Designing a Minibinder for Sporulation Protein YabP

An arginine sits in a loop beside two strands of our target, sporulation protein YabP from Eubacteriales. A 93-residue minibinder lays its own strands 3 and 6 along that pair.

Target sequence: MQNDTHTLILEARSSLRISGVKDIGSFSETKIILDTVMGELTVRGEELHVVGLDPDTGDFSMTGKVRSLLYSRFSSRENMIGRLFR

Starting binder: SPAGLSAYKKGNQIVLNFPPGVPLIKLTLPIKKLKVSAKIKGKKDKVVEFTFKIEEEDGEEFELELEFEFDPDDEDFDEFAEAAELMVEALNQ

Co-folded model of the target and the binder:
């Protein structure tokens, strides 16, 4: 069973790697918005640059000084759907 | 089985695991001070908002916010909210 999962790894404030990214909603040097399997993720910072997104794996990487991460409306509904009977 | 929140801080690393099949968030930062809070907001859809504020050794600040939304009749909400409070207390030690 191949399931998409979401992993976010931030190291040294300058290297951000994320799996489970479905699309890049928008990007600039101060804000990057990602559509992930867990919901919308907003990255804010300075000198942000997208390094790449692998469309087959959903692996995303970027550089820059990351100042904040916001998971908006992280929905437990995806987890709850798996608990429905029948 | 009910899923619980788990989080730990080890040196300069904070690892968050959220229930179930849920993100692994790993932050490796030069942590001087960590402040964690959780609050409930919203009326129809219940929302638990976590805020992790990290002051780094050089005075820089980093913030992680997560908003978990629950349907109004979600029976897991009370258990989740209790787990969130325990996690916040443990991390603020």

All structures here are computed, so every effect on binding is a prediction rather than a measurement. Residues belong to the binder unless marked as the target's.

1. Problem: Does p.Glu65Gln/p.Asp76Asn enhance binding over the starting design? Solution: Yes, predicted binding improves, and this becomes the current lead. On strand 6, Gln65 keeps the backbone hydrogen bonds to target Leu69 and Tyr71. In the helix, Asn76 gives up a salt bridge to target Arg83, while Glu67 gains a backbone bond to target Arg73. These contacts do not clearly explain the gain.

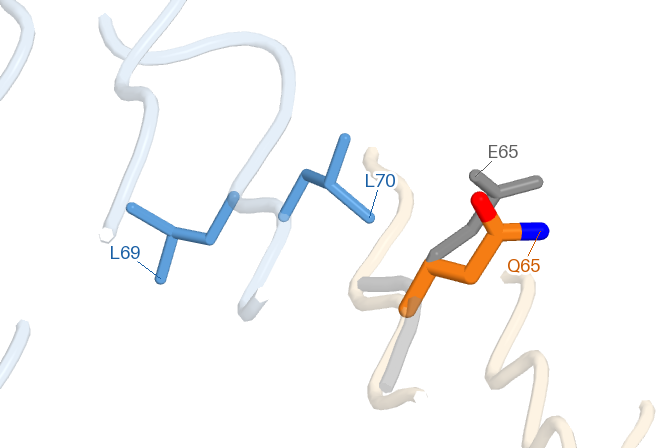
The p.Glu65Gln swap, old side chain gray and new orange, with target Leu69 and Leu70 in blue. Each close-up shows one of several predicted models, with close polar atoms joined by dashes; only those that persist from model to model count as bonds in the text.

2. Problem: After p.Ala3Pro/p.Glu60Asp, does the binder attach better? Solution: No, it is predicted to attach about as before, so the lead stays. Pro3 only grazes target Leu84. Asp60, shorter but still acidic, keeps the salt bridges to target Arg13, Lys65 and Arg67.

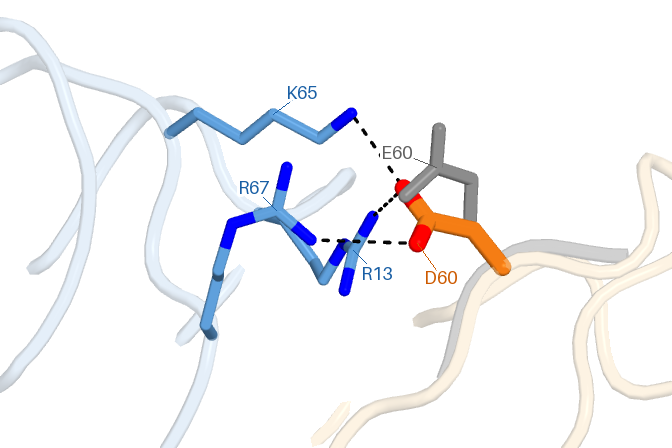
The p.Glu60Asp swap with target Arg13, Lys65 and Arg67.

3. Problem: Which binds more tightly, p.Ala3Val/p.Leu24Ala/p.Leu27Gln or the current lead? Solution: The lead, by a wide predicted margin. On strand 3, Ala24 loses its packing against target Thr7, and polar Gln27 scarcely reaches target Leu10. Val3 brushes target Leu84, the pose shifts, and Thr28 loses a backbone bond. Removing two leucines probably undermines the strand pairing, though neither is tested alone.

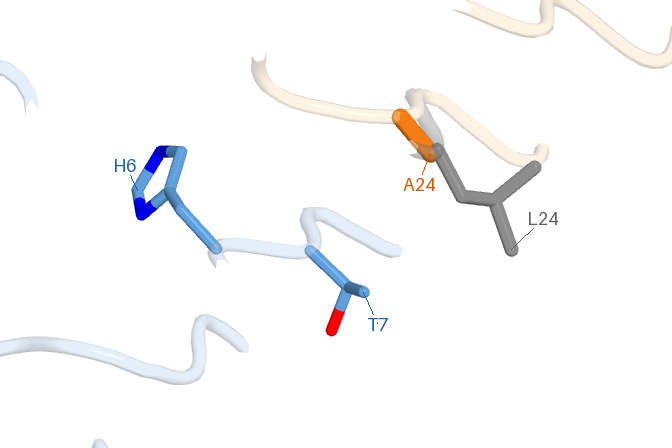
The p.Leu24Ala swap with target His6 and Thr7.

4. Problem: Does p.Leu66Glu/p.Phe70Arg hold on as well as the lead? Solution: No, its modelled hold is weaker. Glu66 still meets target Tyr71 and adds a salt bridge to target Arg73, but the binder shifts, and Glu67 and Phe68 lose target Phe74. Position 70 has no steady contact either way. Charges may be poor substitutes for these hydrophobic strand residues.

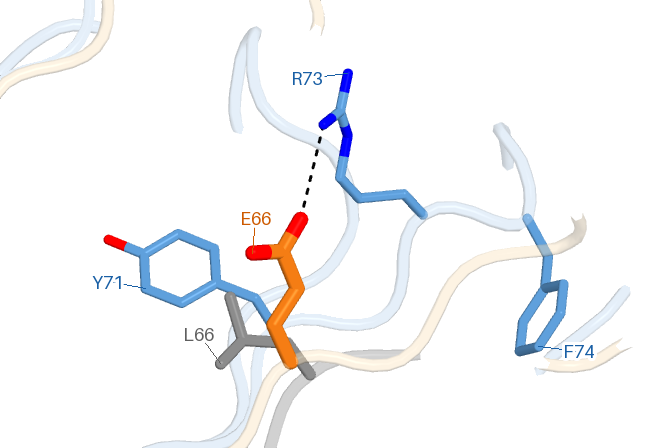
The p.Leu66Glu swap with target Tyr71, Arg73 and Phe74.

5. Problem: What is the predicted binding consequence of p.Leu64Val/p.Asn76His? Solution: Decline. Leu64 spans target Leu69 and Tyr71, whereas valine reaches only the leucine. His76 just brushes target Phe85. The shorter reach at 64 is a plausible cause, though not an isolated one.

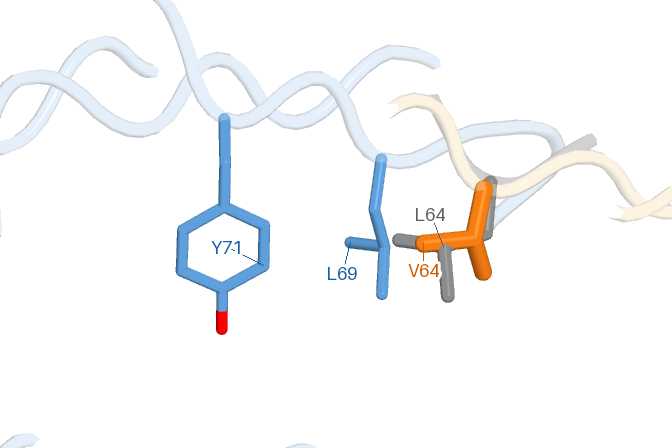
The p.Leu64Val swap with target Leu69 and Tyr71.

6. Problem: Does p.Pro19Asp/p.Glu60Asp/p.Gln65Glu enhance binding? Solution: No, predicted binding is essentially unaltered. The pose moves, but Asp60 keeps its salt bridges and position 19 stays marginal. Glu65 makes the same backbone bonds as glutamine, suggesting that charge matters little there.

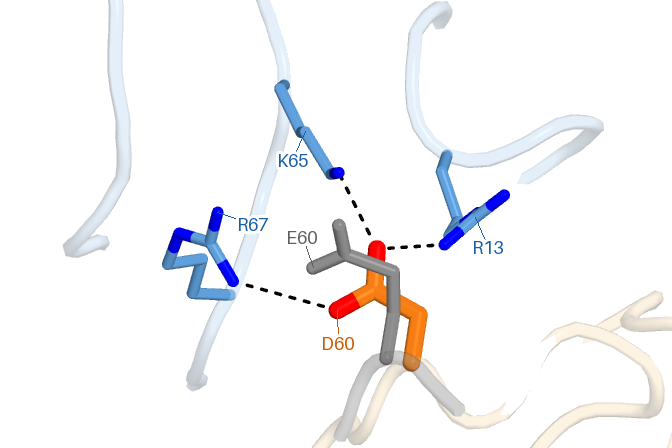
The p.Glu60Asp swap beside target Arg13, Lys65 and Arg67.

7. Problem: Would you say the binder attaches better after p.Gly4Ser/p.Glu75Asp? Solution: No, modelled attachment is much the same. Neither loop position has a steady target contact beforehand, and afterwards Ser4 merely skims target Leu84.

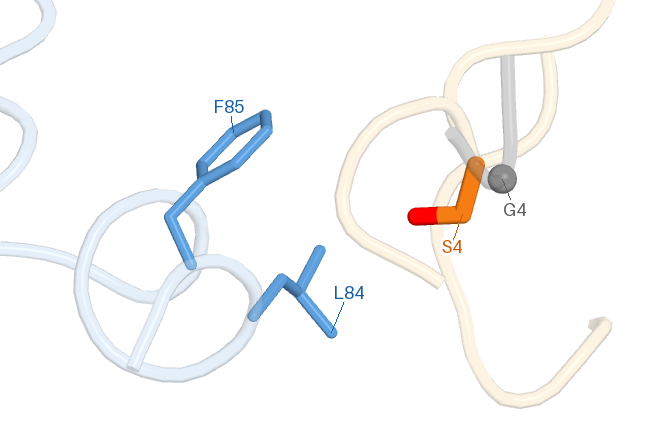
The p.Gly4Ser swap with target Leu84 and Phe85.

8. Problem: Compare p.Thr28Met/p.Glu56Asp with the current lead: which binds more tightly? Solution: The lead is predicted to. Met28 preserves threonine's backbone bonds and its packing against target Glu11. On strand 5, Asp56 keeps the salt bridge to target Arg13 but no longer lies against it. Glutamate's length may matter, as may threonine's preference for strands.

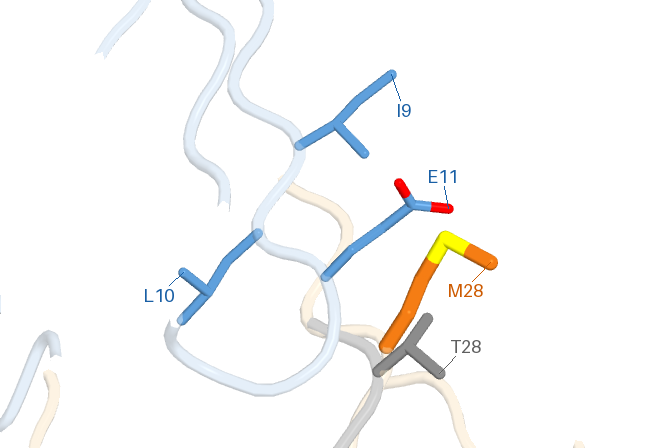
The p.Thr28Met swap with target Ile9, Leu10 and Glu11.

9. Problem: Does p.Gly4Glu/p.Glu56Trp still hold the target as well? Solution: No, it is expected to hold less well. Position 4 remains without a steady contact. Trp56 rests against target Arg13 but cannot form a salt bridge. With trial 8, this suggests that position 56 needs both reach and negative charge.

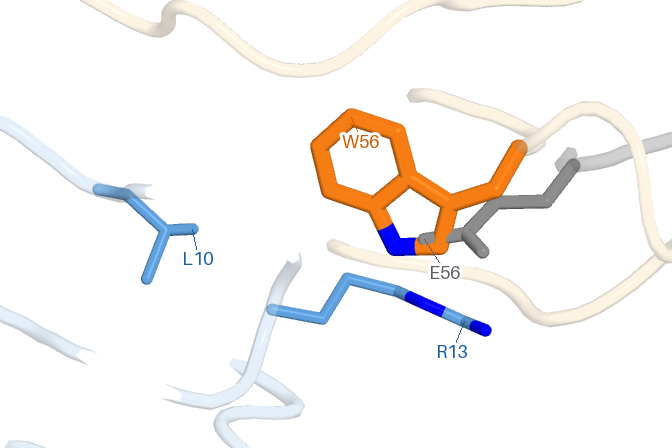
The p.Glu56Trp swap with target Leu10 and Arg13.

10. Problem: What verdict describes the computed effect of p.Ala3Ile/p.Gly21Leu/p.Glu75Trp on binding? Solution: Decline. None of these loop positions has a steady partner in the lead. Ile3 still has none, Leu21 grazes target Met38, Asn79 and Arg83, and Trp75 grazes target Arg86. Such faint contacts leave the loss unexplained.

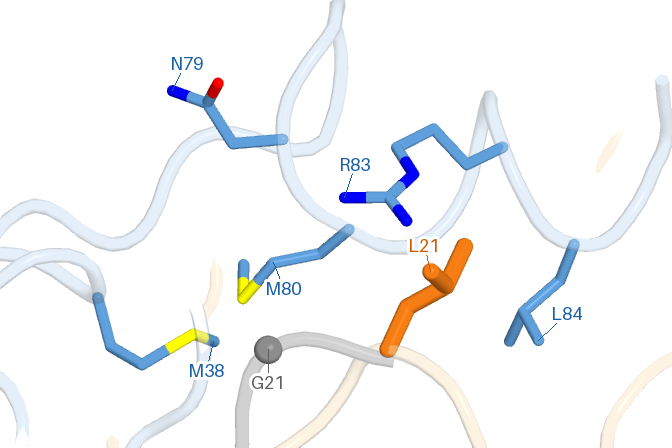
The p.Gly21Leu swap with target Met38, Asn79 and Arg83.

11. Problem: Does p.Glu60Met/p.Phe68Val/p.Asp71Glu strengthen binding? Solution: No, the prediction hardly changes. Met60 packs against target Arg13, Lys65 and Arg67 without the former salt bridges, so those appear dispensable. Val68 still meets target Phe74, and position 71 loses only glancing contacts.

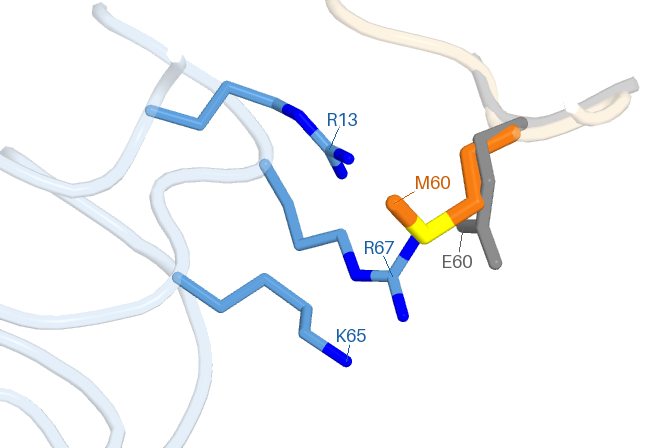
The p.Glu60Met swap with target Arg13, Lys65 and Arg67.

12. Problem: After p.Pro23Met/p.Leu66Ile/p.Glu67Tyr, does the binder attach better? Solution: Yes, it is predicted to, and it becomes the current lead. Where proline meets only target His6, Met23 also reaches target Met38, Tyr71 and Phe74. Ile66 adds target Leu69. Tyr67 lies against target Leu70, and its backbone bonds to target Leu69 and Tyr71 rather than target Tyr71, Arg73 and Phe74, so strand 6 has slid along its partner. Richer hydrophobic packing may explain the gain, but no single swap can claim it.

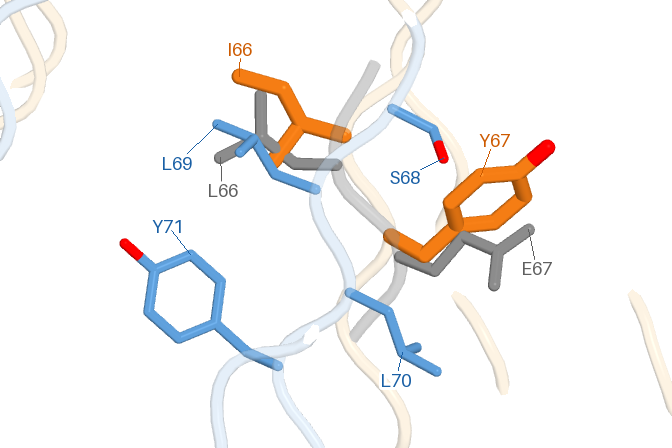
The p.Leu66Ile/p.Glu67Tyr swaps with target Ser68 to Tyr71, the old binder laid onto the new pose.

13. Problem: Which binds more tightly, p.Met23Leu/p.Glu69Gln/p.Phe80Ile or the current lead? Solution: Neither; the predictions look equivalent. The pose shifts, Leu23 trades methionine's partners for target Leu8, and position 80 trades target Phe74 and Phe85 for target Ser76. Gln69 retains the backbone bonds, which may help the interface absorb the repacking.

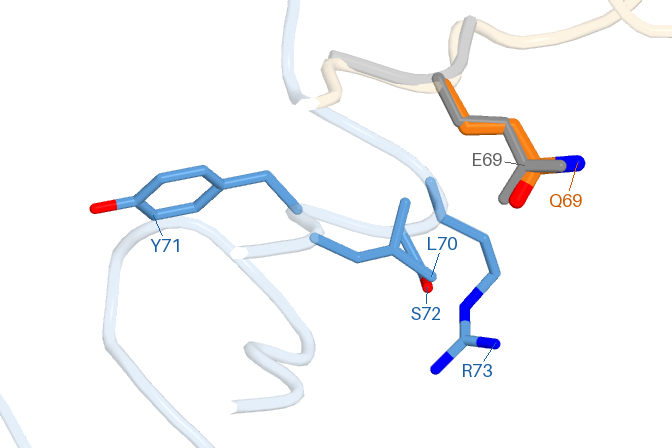
The p.Glu69Gln swap with target Leu70 to Arg73.

14. Problem: Does p.Leu5Phe/p.Met23Gly hold on as well as the lead? Solution: Yes, about as well in the model. Gly23 loses methionine's packing, and Phe5 only brushes target Met80. However, Phe18 now meets target Met38 and Phe74, perhaps compensating. Methionine at 23 therefore seems inessential.

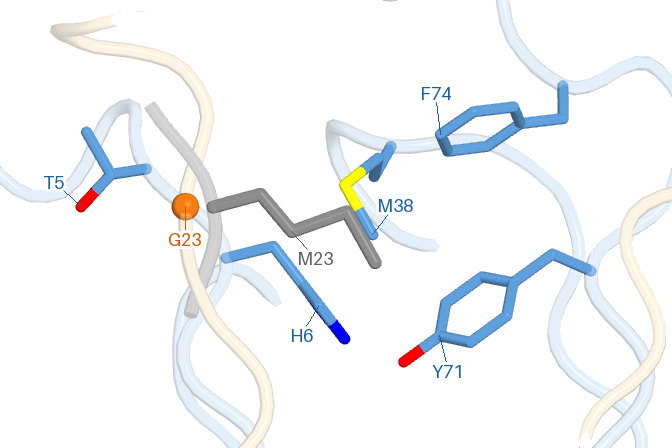
The p.Met23Gly swap with target His6, Met38, Tyr71 and Phe74.

15. Problem: What is predicted for binding after p.Leu64Ile/p.Gln65Lys/p.Glu69Tyr? Solution: Decline. Strand 6 slips back toward its earlier alignment. Position 64 moves from target Arg67 and Ser68 to target Leu69, the Lys65 backbone pairs with target Leu69 and Tyr71, and that of Tyr69 with target Phe74 and Ser76. As in trial 5, a beta-branched residue at 64 may fit poorly, though the other swaps could contribute.

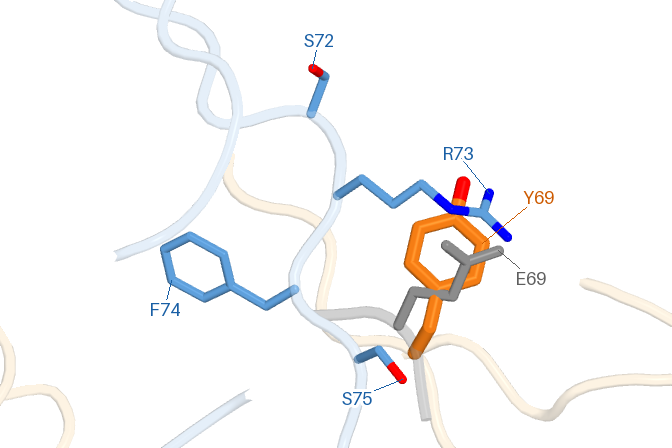
The p.Glu69Tyr swap with target Ser72 to Ser75, the old binder laid onto the new pose.

16. Problem: Does p.Glu69Tyr/p.Glu79Ile enhance binding? Solution: No, computed binding is about level. Tyr69 exchanges its backbone bonds for packing against target Arg73, Ile79 loses a faint contact with target Phe85, and Asp58 gains a salt bridge to target Arg13. Tyr69 alone is thus unlikely to explain the previous decline.

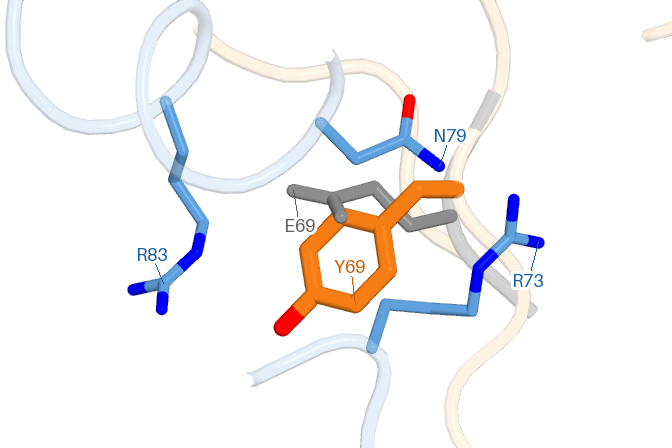
The p.Glu69Tyr swap with target Arg73, Asn79 and Arg83, the old binder laid onto the new pose.

17. Problem: Could you say whether the binder attaches better after p.Leu24Gln/p.Phe62Arg? Solution: No, predicted attachment is about as before. Gln24 loses its packing on target Thr7 but keeps its backbone bonds. Arg62 gives up target Leu10 and hydrogen-bonds to the backbone of target Arg13, perhaps offsetting the repulsion between the two arginines. The tolerance at 24 hints that Leu27 is the greater loss in trial 3.

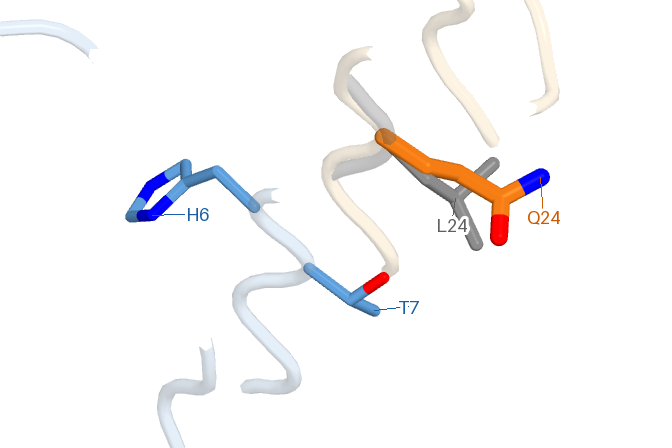
The p.Leu24Gln swap with target His6 and Thr7.

The best design comes from trial 12 and carries p.Pro23Met/p.Glu65Gln/p.Leu66Ile/p.Glu67Tyr/p.Asp76Asn. It is predicted to bind far better than the start, with a confidently modelled interface.

Final binder: SPAGLSAYKKGNQIVLNFPPGVMLIKLTLPIKKLKVSAKIKGKKDKVVEFTFKIEEEDGEEFELQIYFEFDPDDENFDEFAEAAELMVEALNQ

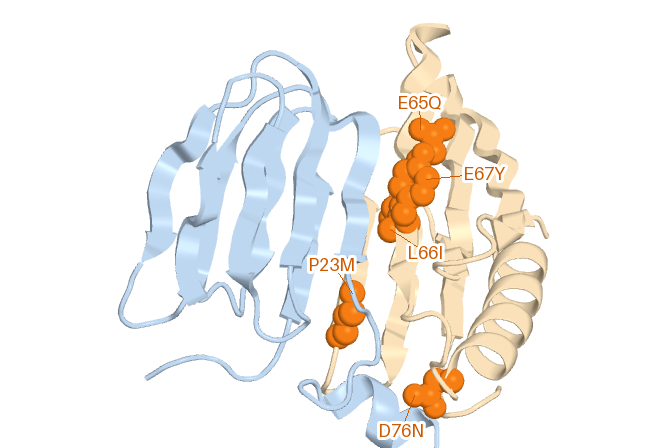
The final complex, target pale blue and binder pale orange, with side chains that differ from the start as orange spheres.

What, then, does YabP want from a binder? The predictions favor two runs of backbone hydrogen bonds, with binder residues 22 to 28 along target His6 to Ala12, and binder residues 65 to 69 along target Arg67 to Phe74. Around these they favor hydrophobic side chains: Leu27 against target Leu10, leucine at 64, and Ile66 with Tyr67 over target Leu69 to Tyr71. Target Arg13 appears best served by glutamate at 56, which offers both packing and charge.

Positions 23 and 60 tolerate quite different side chains, and the loop swaps bring no predicted gain. Because the swaps come in groups, individual blame remains an inference, but the predictions argue against stripping the leucines from strand 3, placing charges at 66 and 70 together, using valine or isoleucine at 64, shortening or neutralizing Glu56, and loading several loops with bulky hydrophobic residues.